Interviewer: The surface in question belongs to a bacterial flavoprotein domain-containing protein, where a nanobody covers the first strand and nearby helices and loops.

The target is: MFDILVLLPCTGNTIAKLANGITDTPALMAAKAHLRNNRPLLISLSTNDALGMNMKNIGILMNTKHIFFIPFAQDNPGKKPNSMISHTELLIPSIEAALEGRQIQPVIGGAPCVE

The starting nanobody is: QVQLVESGGGPVEAGGSLRLSCAASGRTFSNIWFAWFRQAPGKEREFLSVLVGSTGITSIADSVKGRFTMSRDPAKITVYLQMNGLKPEDTAVYYCAAEYVDDDGVLAINLKEADWGQGTQVTVSS

Predicted complex (target, then binder):
């Protein structure tokens, strides 16, 4: 059985609440329970303020044990310079890596490069 | 609590194609996700694909990428797995899984809590 929780999308409000320990929705309560039980939580980031006010909250979550991210990047740097979204086609590889305790790479900037 | 009915399995020659269907019991595509898995005899269950119902976002496992695609019928609560270029190694029972989630605006995909269909056998002869 695959014991993992995925938040998709994980919006700016959800990121901020999770980073600050607020559990006022069923999804946030489930995320906190997963982390308390040392089970992986996979974040599919989607927010217009990732490089703005939510940058600190993303940093908190990236430095938290058992939290993993689907790789993400700026979706429209010309018109939405602070916005980032996840490469959701990488959902299954990200789940598989997170179940092994690994963050799939590269986590920021683009789709995986073939090496 | 979601009832799932898979169909479309059966025997097929190597190189052939099949389309599996999974019909979910009676709600909307909002706040549901679907997945396909398979299990060959003596092997662990393999995660093949996932589709987020509201957005149509899909992900396909590397082992079958380029040969299998997942899609949905927007008019029904039904998803498909199109399997092309079938090989004997694809012989397995194929399972559909799904979960309705109740959160407003956040889809919390909990794979452990999914509901499962009974499975459909695919047999690829050489």
């Amino acid at each position: 059985m695959f014991d993992i929780l995925v938040l998709l999308p994980c919006t700016g409000n959800t990121i901020a609440k999770l980073a600050n320990g607020i559990t006022d929705t069923p999804a946030l309560m489930a995320a906190k329970a997963h982390l308390r039980n040392n089970r992986p939580l996979l974040i599919s980031l989607s927010t217009n303020d990732a490089l703005g006010m939510n940058m600190k909250n993303i940093g908190i979550l990236m430095n938290t044990k058992h939290i993993f991210f689907i790789p993400f990047a700026q979706d429209n740097p010309g018109k939405k310079p602070n916005s980032m979204i996840s490469h959701t086609e990488l959902l299954i590889p990200s789940i598989e890596a997170a179940l092994e305790g690994r963050q799939i790479q590269p986590v920021i900037g683009g789709a995986p490069c073939v090496e | 609590q979601v009832q799932l009915v898979e169909s479309g399995g059966g025997p097929v020659e190597a190189g052939g194609s099949l389309r599996l269907s999974c019909a979910a019991s009676g709600r909307t595509f909002s706040n549901i996700w679907f997945a396909w898995f398979r299990q060959a005899p003596g092997k662990e269950r393999e995660f093949l694909s996932v589709l987020v119902g509201s957005t149509g976002i899909t992900s396909i496992a590397d082992s079958v990428k380029g040969r299998f695609t997942m899609s949905r019928d927007p008019a029904k609560i039904t998803v498909y797995l199109q399997m092309n270029g079938l090989k004997p190694e694809d012989t397995a029972v194929y399972y559909c899984a799904a979960e309705y989630v109740d959160d407003d605006g956040v889809l919390a995909i909990n794979l452990k809590e999914a509901d499962w269909g009974q499975g459909t056998q695919v047999t690829v002869s050489s």

How do they meet?

Designer: All structures and binding effects here are computed predictions, with no experimental measurements behind them. Numbering runs sequentially along each chain, without an antibody scheme. The binder's CDR3 loop pairs backbone to backbone with the target strand from Phe2 to Leu8. In CDR2, Val50, Ile57 and Ser59 cover target Thr88 to Ile92, where a loop enters a helix. Framework residues Phe37 and Phe47 rest against target Phe2. Each variant is compared with the parent, the best design so far.

Interviewer: What do Asp103Asn and Leu107Met do in CDR3?

Designer: Predicted affinity rises, and both mutations enter the parent. Asp103 only grazes target Pro26 and Ala27, and the uncharged asparagine makes no lasting contact. Met107 keeps the backbone hydrogen bond to target Leu8, while binder Val106 gains contact with target Leu7. Removing a charge beside a nonpolar patch may help, but the two effects cannot be separated.

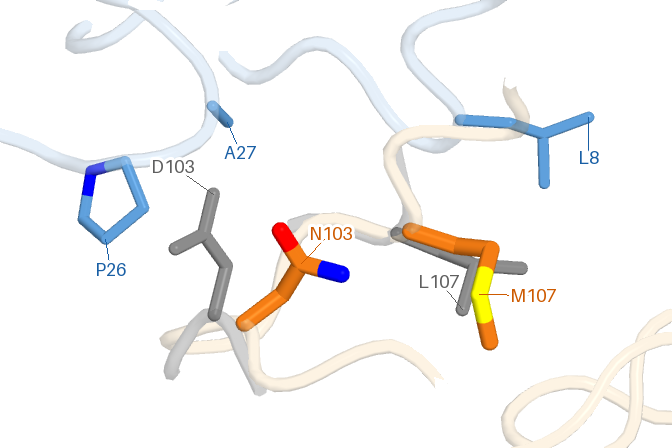
Asp103Asn and Leu107Met, with old side chains gray, new ones orange, and target Leu8, Pro26 and Ala27 blue. In every panel, a dashed line is a polar contact in that particular model; the text counts only contacts that most of the models share.

Interviewer: And Ser59Tyr with Asn110Asp?

Designer: Predicted binding is far weaker. Ser59 hydrogen-bonds to the backbone of target Glu89, Leu91 and Ile92. Tyrosine loses those bonds and lies against target Leu8, Thr88 and Leu91, while neighbouring CDR2 contacts are lost. Its hydroxyl probably sits too far out to replace serine's. Binder position 110 touches target Leu5 either way.

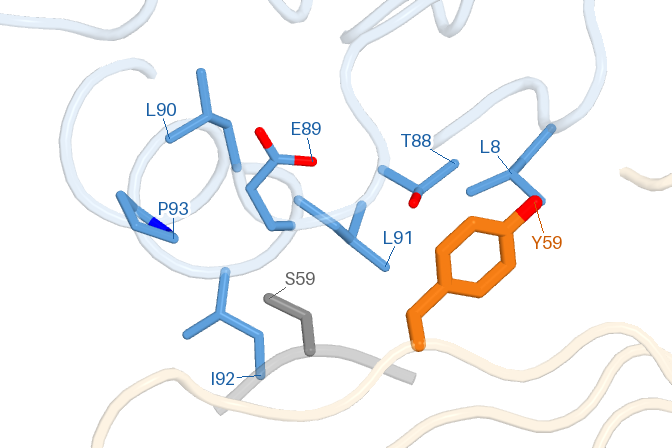
Ser59Tyr beside target Leu8 and Thr88 to Pro93.

Interviewer: What about Leu111Pro and Lys112Arg, further along CDR3?

Designer: The pair is predicted to diminish binding. Proline retains leucine's contacts with target Phe2 and Ile4 but misses Ile95. Arginine preserves the salt bridge to target Asp3, yet loses the backbone bond to Phe2 and approaches target Arg39, where like charges may repel.

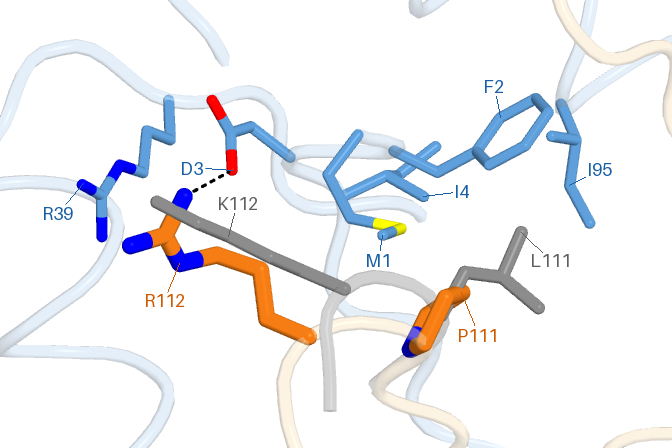
Leu111Pro and Lys112Arg with target Met1 to Ile4, Arg39 and Ile95.

Interviewer: How does Ser59Phe fare with Ala108Val?

Designer: Predicted affinity falls sharply. Phenylalanine touches the same target region as serine but has no hydroxyl to bond with its backbone, and binder Ile57 leaves target Thr88. Val108 adds target Leu5 to alanine's contact with Ala27. The missing hydrogen bonds seem the likelier cost.

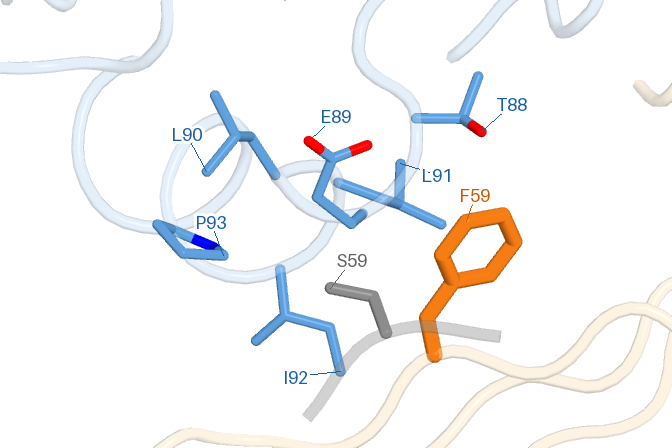
Ser59Phe against target Thr88 to Pro93.

Interviewer: Take Val52Asn in CDR2 and Ile109Trp in CDR3.

Designer: They are predicted to be strongly deleterious. Ile109 rests on target Val6 and pairs with its backbone. Tryptophan pairs with target Asp3 and Ile4 instead, and binder Lys112 loses its salt bridge, suggesting that the large ring displaces the loop. Asn52 gives up valine's faint contact with target Leu8.

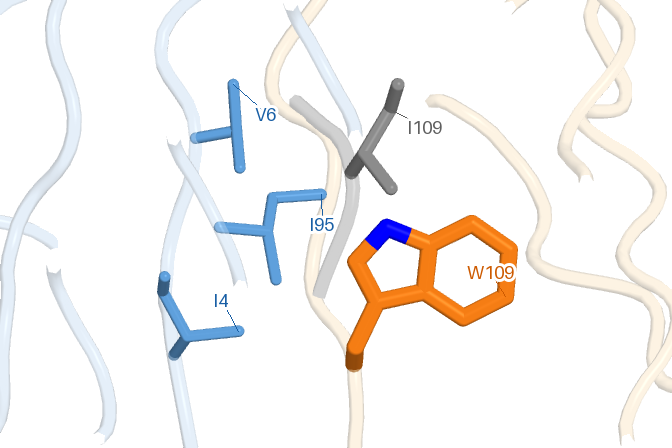
Ile109Trp near target Ile4, Val6 and Ile95, with the parent superimposed on the variant's pose.

Interviewer: What happens with Gly105Thr and Leu111Pro?

Designer: Predicted binding is much weaker. Where glycine merely brushes target Pro9, threonine sits against it and forms a backbone bond with Leu8. However, Pro111 touches target Met1 and Phe2, abandoning Ile4 and Ile95, and binder Lys112 loses its backbone bond to Phe2. Proline's constrained backbone may disturb the pairing.

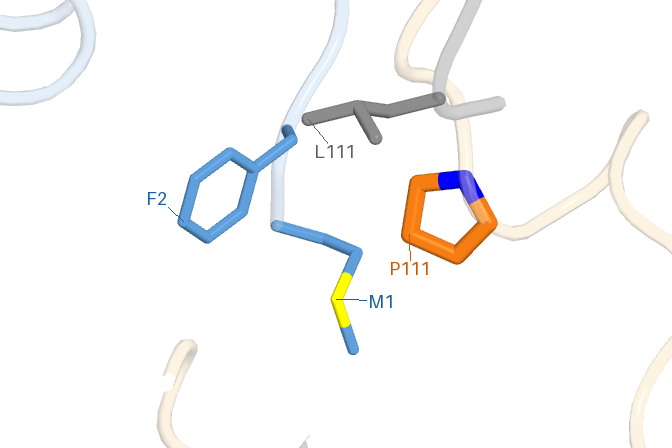
Leu111Pro near target Met1 and Phe2, with the parent superimposed on the variant's pose.

Interviewer: And Thr55Val with Ile109Thr?

Designer: Predicted affinity falls steeply. Position 55 in CDR2 has no stable contact in either form. Thr109 loses the backbone bond to target Val6 and only skims Ile4 and Val6, while binder Met107 loses its bond to target Leu8. A smaller, polar side chain may anchor poorly on this hydrophobic strand.

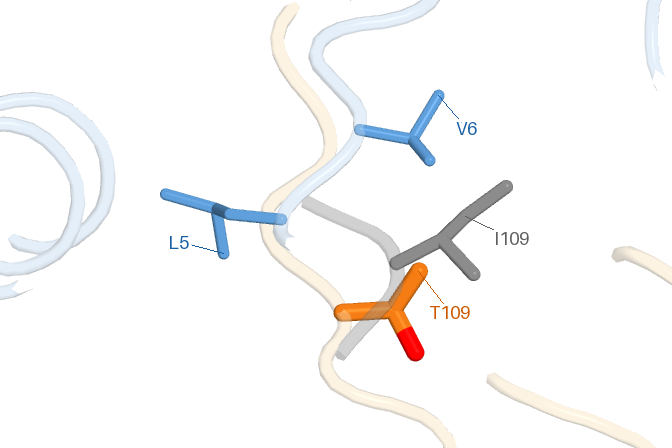
Ile109Thr beside target Leu5 and Val6.

Interviewer: What of Val50Tyr with Asn103Asp?

Designer: This variant is predicted to be deleterious. Tyrosine touches target Leu91 and Ile92 just as valine does, and binder position 103 stays unengaged. The contacts do not explain the decline.

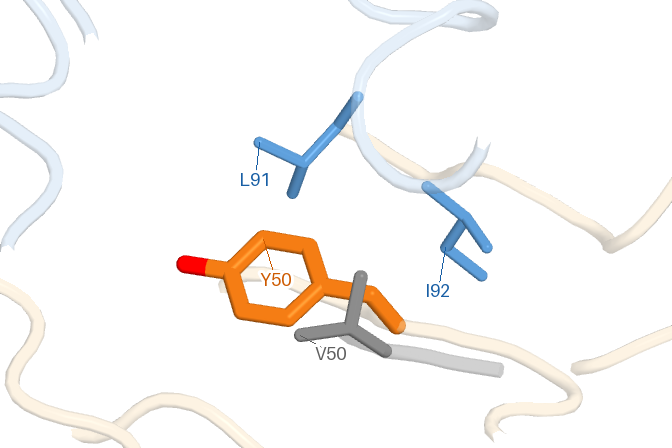
Val50Tyr beside target Leu91 and Ile92.

Interviewer: Suppose CDR2 takes Val50Ile and Ser59Leu.

Designer: That is predicted to diminish binding greatly. Leu59 touches target Thr88, Glu89 and Leu91 but cannot supply serine's hydrogen bonds. Ile50 keeps target Leu91, and both mutated positions lose Ile92. Added hydrophobic bulk appears a poor substitute for the original fit.

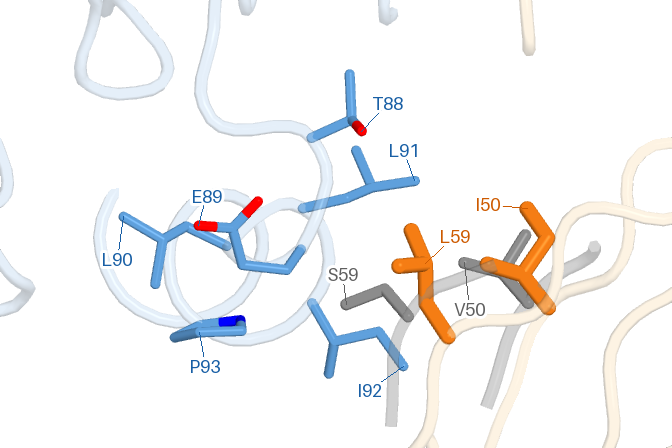
Val50Ile and Ser59Leu with target Thr88 to Pro93.

Interviewer: How about Gly105Thr with Ala108His?

Designer: Predicted binding is stronger, and this becomes the parent. Thr105 again meets target Pro9 and pairs with the Leu8 backbone. His108 trades alanine's contact with target Ala27 for a hydrogen bond to Asp3 and contact with Leu5, a combination suited to a polar ring. The binder also shifts: Met107 now pairs with target Val6, Ile109 with target Ile4, and Leu111 with target Phe2. Since Gly105Thr also appears in a much poorer variant, its companion mutation evidently matters.

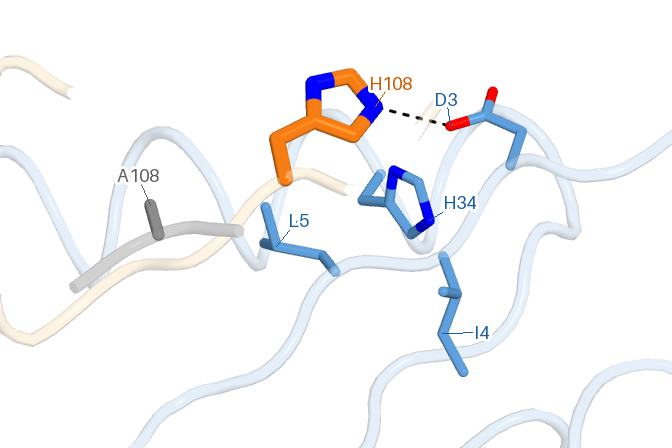
Ala108His near target Asp3 to Leu5 and His34, with the earlier binder superimposed on the variant's pose.

Interviewer: From that parent, what do Ile109Val and Leu111Phe do?

Designer: There is a large fall in predicted affinity. Val109 keeps its contact with target Phe2 and its backbone bond to Ile4, and adds Val6. Phe111 disengages, losing both leucine's packing and its backbone bond with target Phe2. The rigid ring may not fit there.

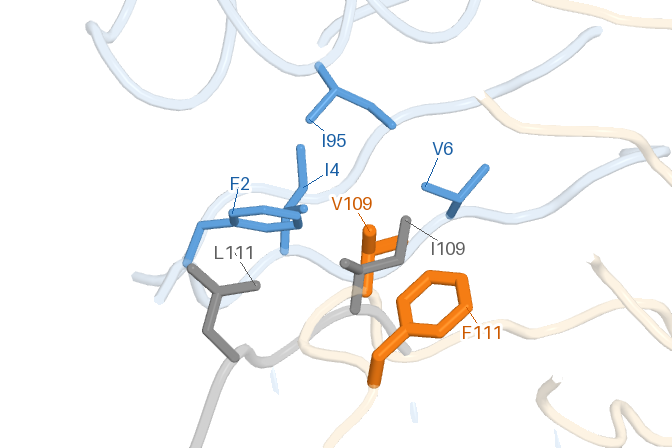
Ile109Val and Leu111Phe with target Phe2, Ile4, Val6 and Ile95.

Interviewer: And Phe34Val in CDR1, together with Leu111Pro?

Designer: These are predicted to be highly deleterious. Pro111 still touches target Phe2, but the backbone bond disappears, consistent with proline having no amide hydrogen to donate. Binder position 34 has no persistent target contact before or after, though shrinking it could affect the nanobody's own packing.

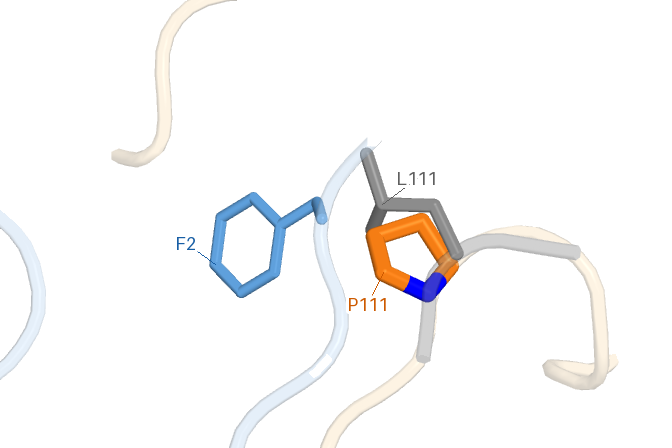
Leu111Pro beside target Phe2.

Interviewer: What follows from Ser59Val and Asp104Glu?

Designer: Predicted binding is far weaker. In the parent, Ser59 bonds to the target backbone and Asp104 lightly touches target Leu8. The variant cannot be placed reliably on the target, so its contacts are unknown. Loss of the serine hydroxyl is a plausible cause.

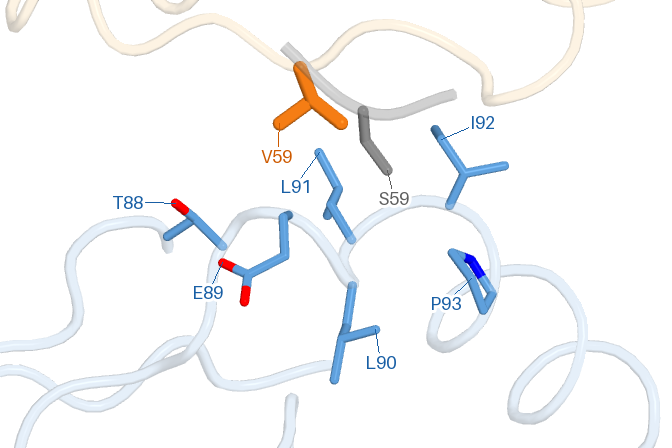
Ser59Val with target Thr88 to Pro93.

Interviewer: Consider His108Leu and Leu111Asn.

Designer: Together they are predicted to diminish binding severely. Leu108 stays on target Leu5 but loses histidine's hydrogen bond to Asp3. Asn111 keeps the backbone bond to target Phe2 but no longer packs against it. Each side chain seems to lack the chemistry its site favors, polar at 108 and hydrophobic at 111.

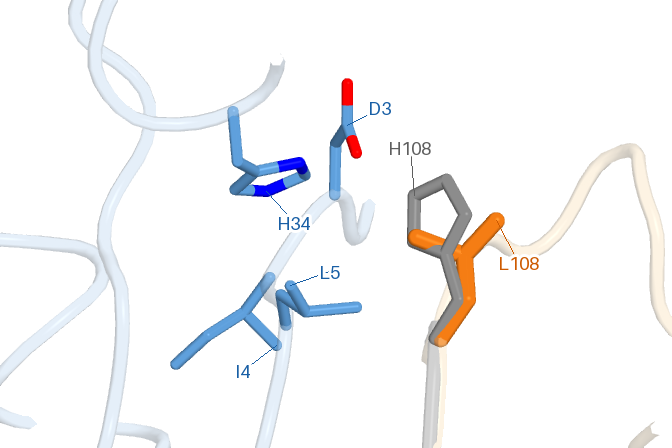
His108Leu near target Asp3 to Leu5 and His34.

Interviewer: What about Ile57Val and Ile109Val?

Designer: Predicted affinity falls. Val57 keeps target Thr88 and adds Leu8. Val109 keeps target Phe2 and the backbone bond to Ile4, which it now also rests against. Binder Met107 loses its packing against target Val6. The shorter side chains may fill space less well, though the contacts give no clear explanation.

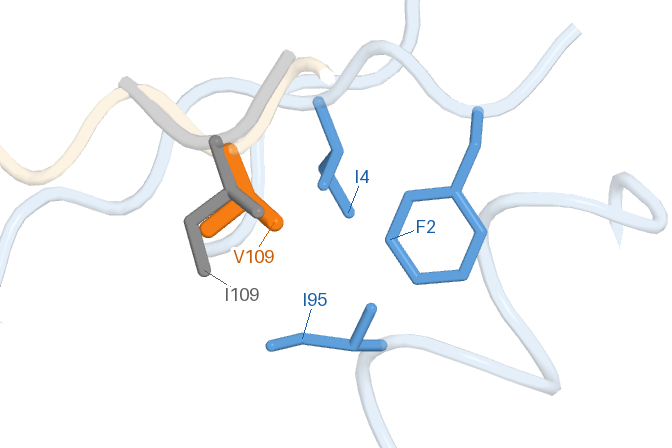
Ile109Val among target Phe2, Ile4 and Ile95.

Interviewer: And Ile109Gly with Asn110Asp?

Designer: Predicted binding is much weaker, and no dependable bound arrangement emerges. Judging from the parent, glycine removes a side chain lying on target Phe2 and may loosen the backbone paired with Ile4. Aspartate puts a negative charge where Asn110 touches the acidic target Asp3. Either could contribute.

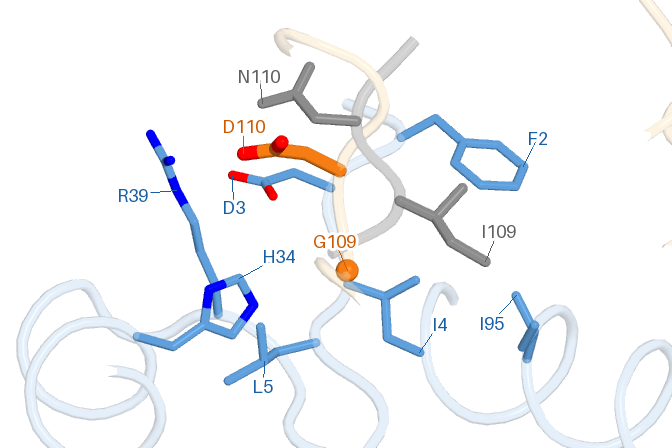
Ile109Gly and Asn110Asp overlaid on the parent's pose, near target Phe2 to Leu5, His34, Arg39 and Ile95.

Interviewer: What do Asp102Ile and Asn103Tyr do?

Designer: They are predicted to boost binding, and both are kept. Asn103 only grazes target Pro26 and Ala27, whereas tyrosine settles against them, as suits an aromatic ring on a nonpolar patch. Binder Thr105 gains hydrogen bonds to the backbone of target Leu8 and Pro9, although Met107 loses its packing against target Val6. Position 102 makes no sustained contact in either form, but an indirect contribution remains possible.

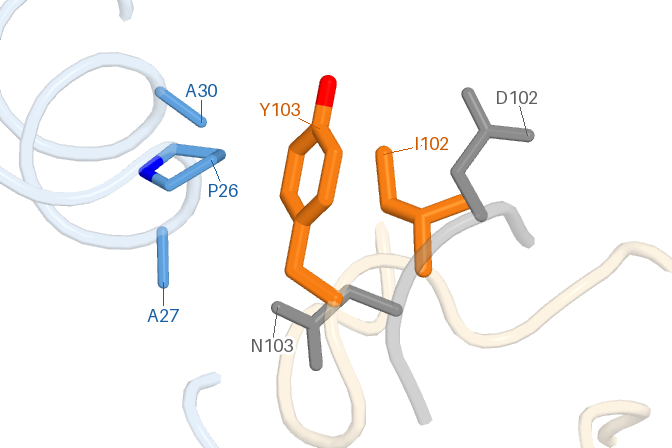
Asp102Ile and Asn103Tyr near target Pro26, Ala27 and Ala30.

Interviewer: Which design is best overall?

Designer: That last variant, whose predicted binding is far stronger than the starting nanobody's and whose interface is modelled with confidence. Relative to the start, it carries Asp102Ile, Asp103Tyr, Gly105Thr, Leu107Met and Ala108His, all in CDR3.

Its sequence is: QVQLVESGGGPVEAGGSLRLSCAASGRTFSNIWFAWFRQAPGKEREFLSVLVGSTGITSIADSVKGRFTMSRDPAKITVYLQMNGLKPEDTAVYYCAAEYVIYDTVMHINLKEADWGQGTQVTVSS

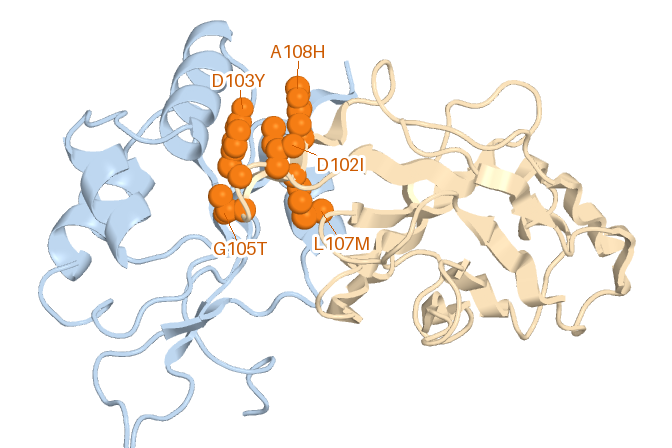
The whole final complex, with the target pale blue, the binder pale orange and side chains that differ from the start as orange spheres.

Interviewer: So what does this target want from a binder?

Designer: The predictions favor a CDR3 that runs along the target's first strand, with binder Thr105, Met107, Ile109 and Leu111 pairing with the backbone of target Leu8, Val6, Ile4 and Phe2, respectively. Isoleucine at 109 and leucine at 111 join binder Phe37 and Phe47 in a hydrophobic cluster around target Phe2. Polar His108 and Asn110 hydrogen-bond to target Asp3, and aromatic Tyr103 covers target Pro26 and Ala27. In CDR2, the preference is for a small hydroxyl side chain, Ser59, at the start of the target helix, flanked by hydrophobic Val50 and Ile57.

Because the mutations come in pairs, lessons about single positions are inferences. Still, every variant that replaces Ser59, Ile109 or Leu111 has weaker predicted binding. The predictions argue against bulky or nonpolar residues at 59, against enlarging, shrinking or adding polarity at 109, and against proline, an aromatic ring or a polar side chain at 111.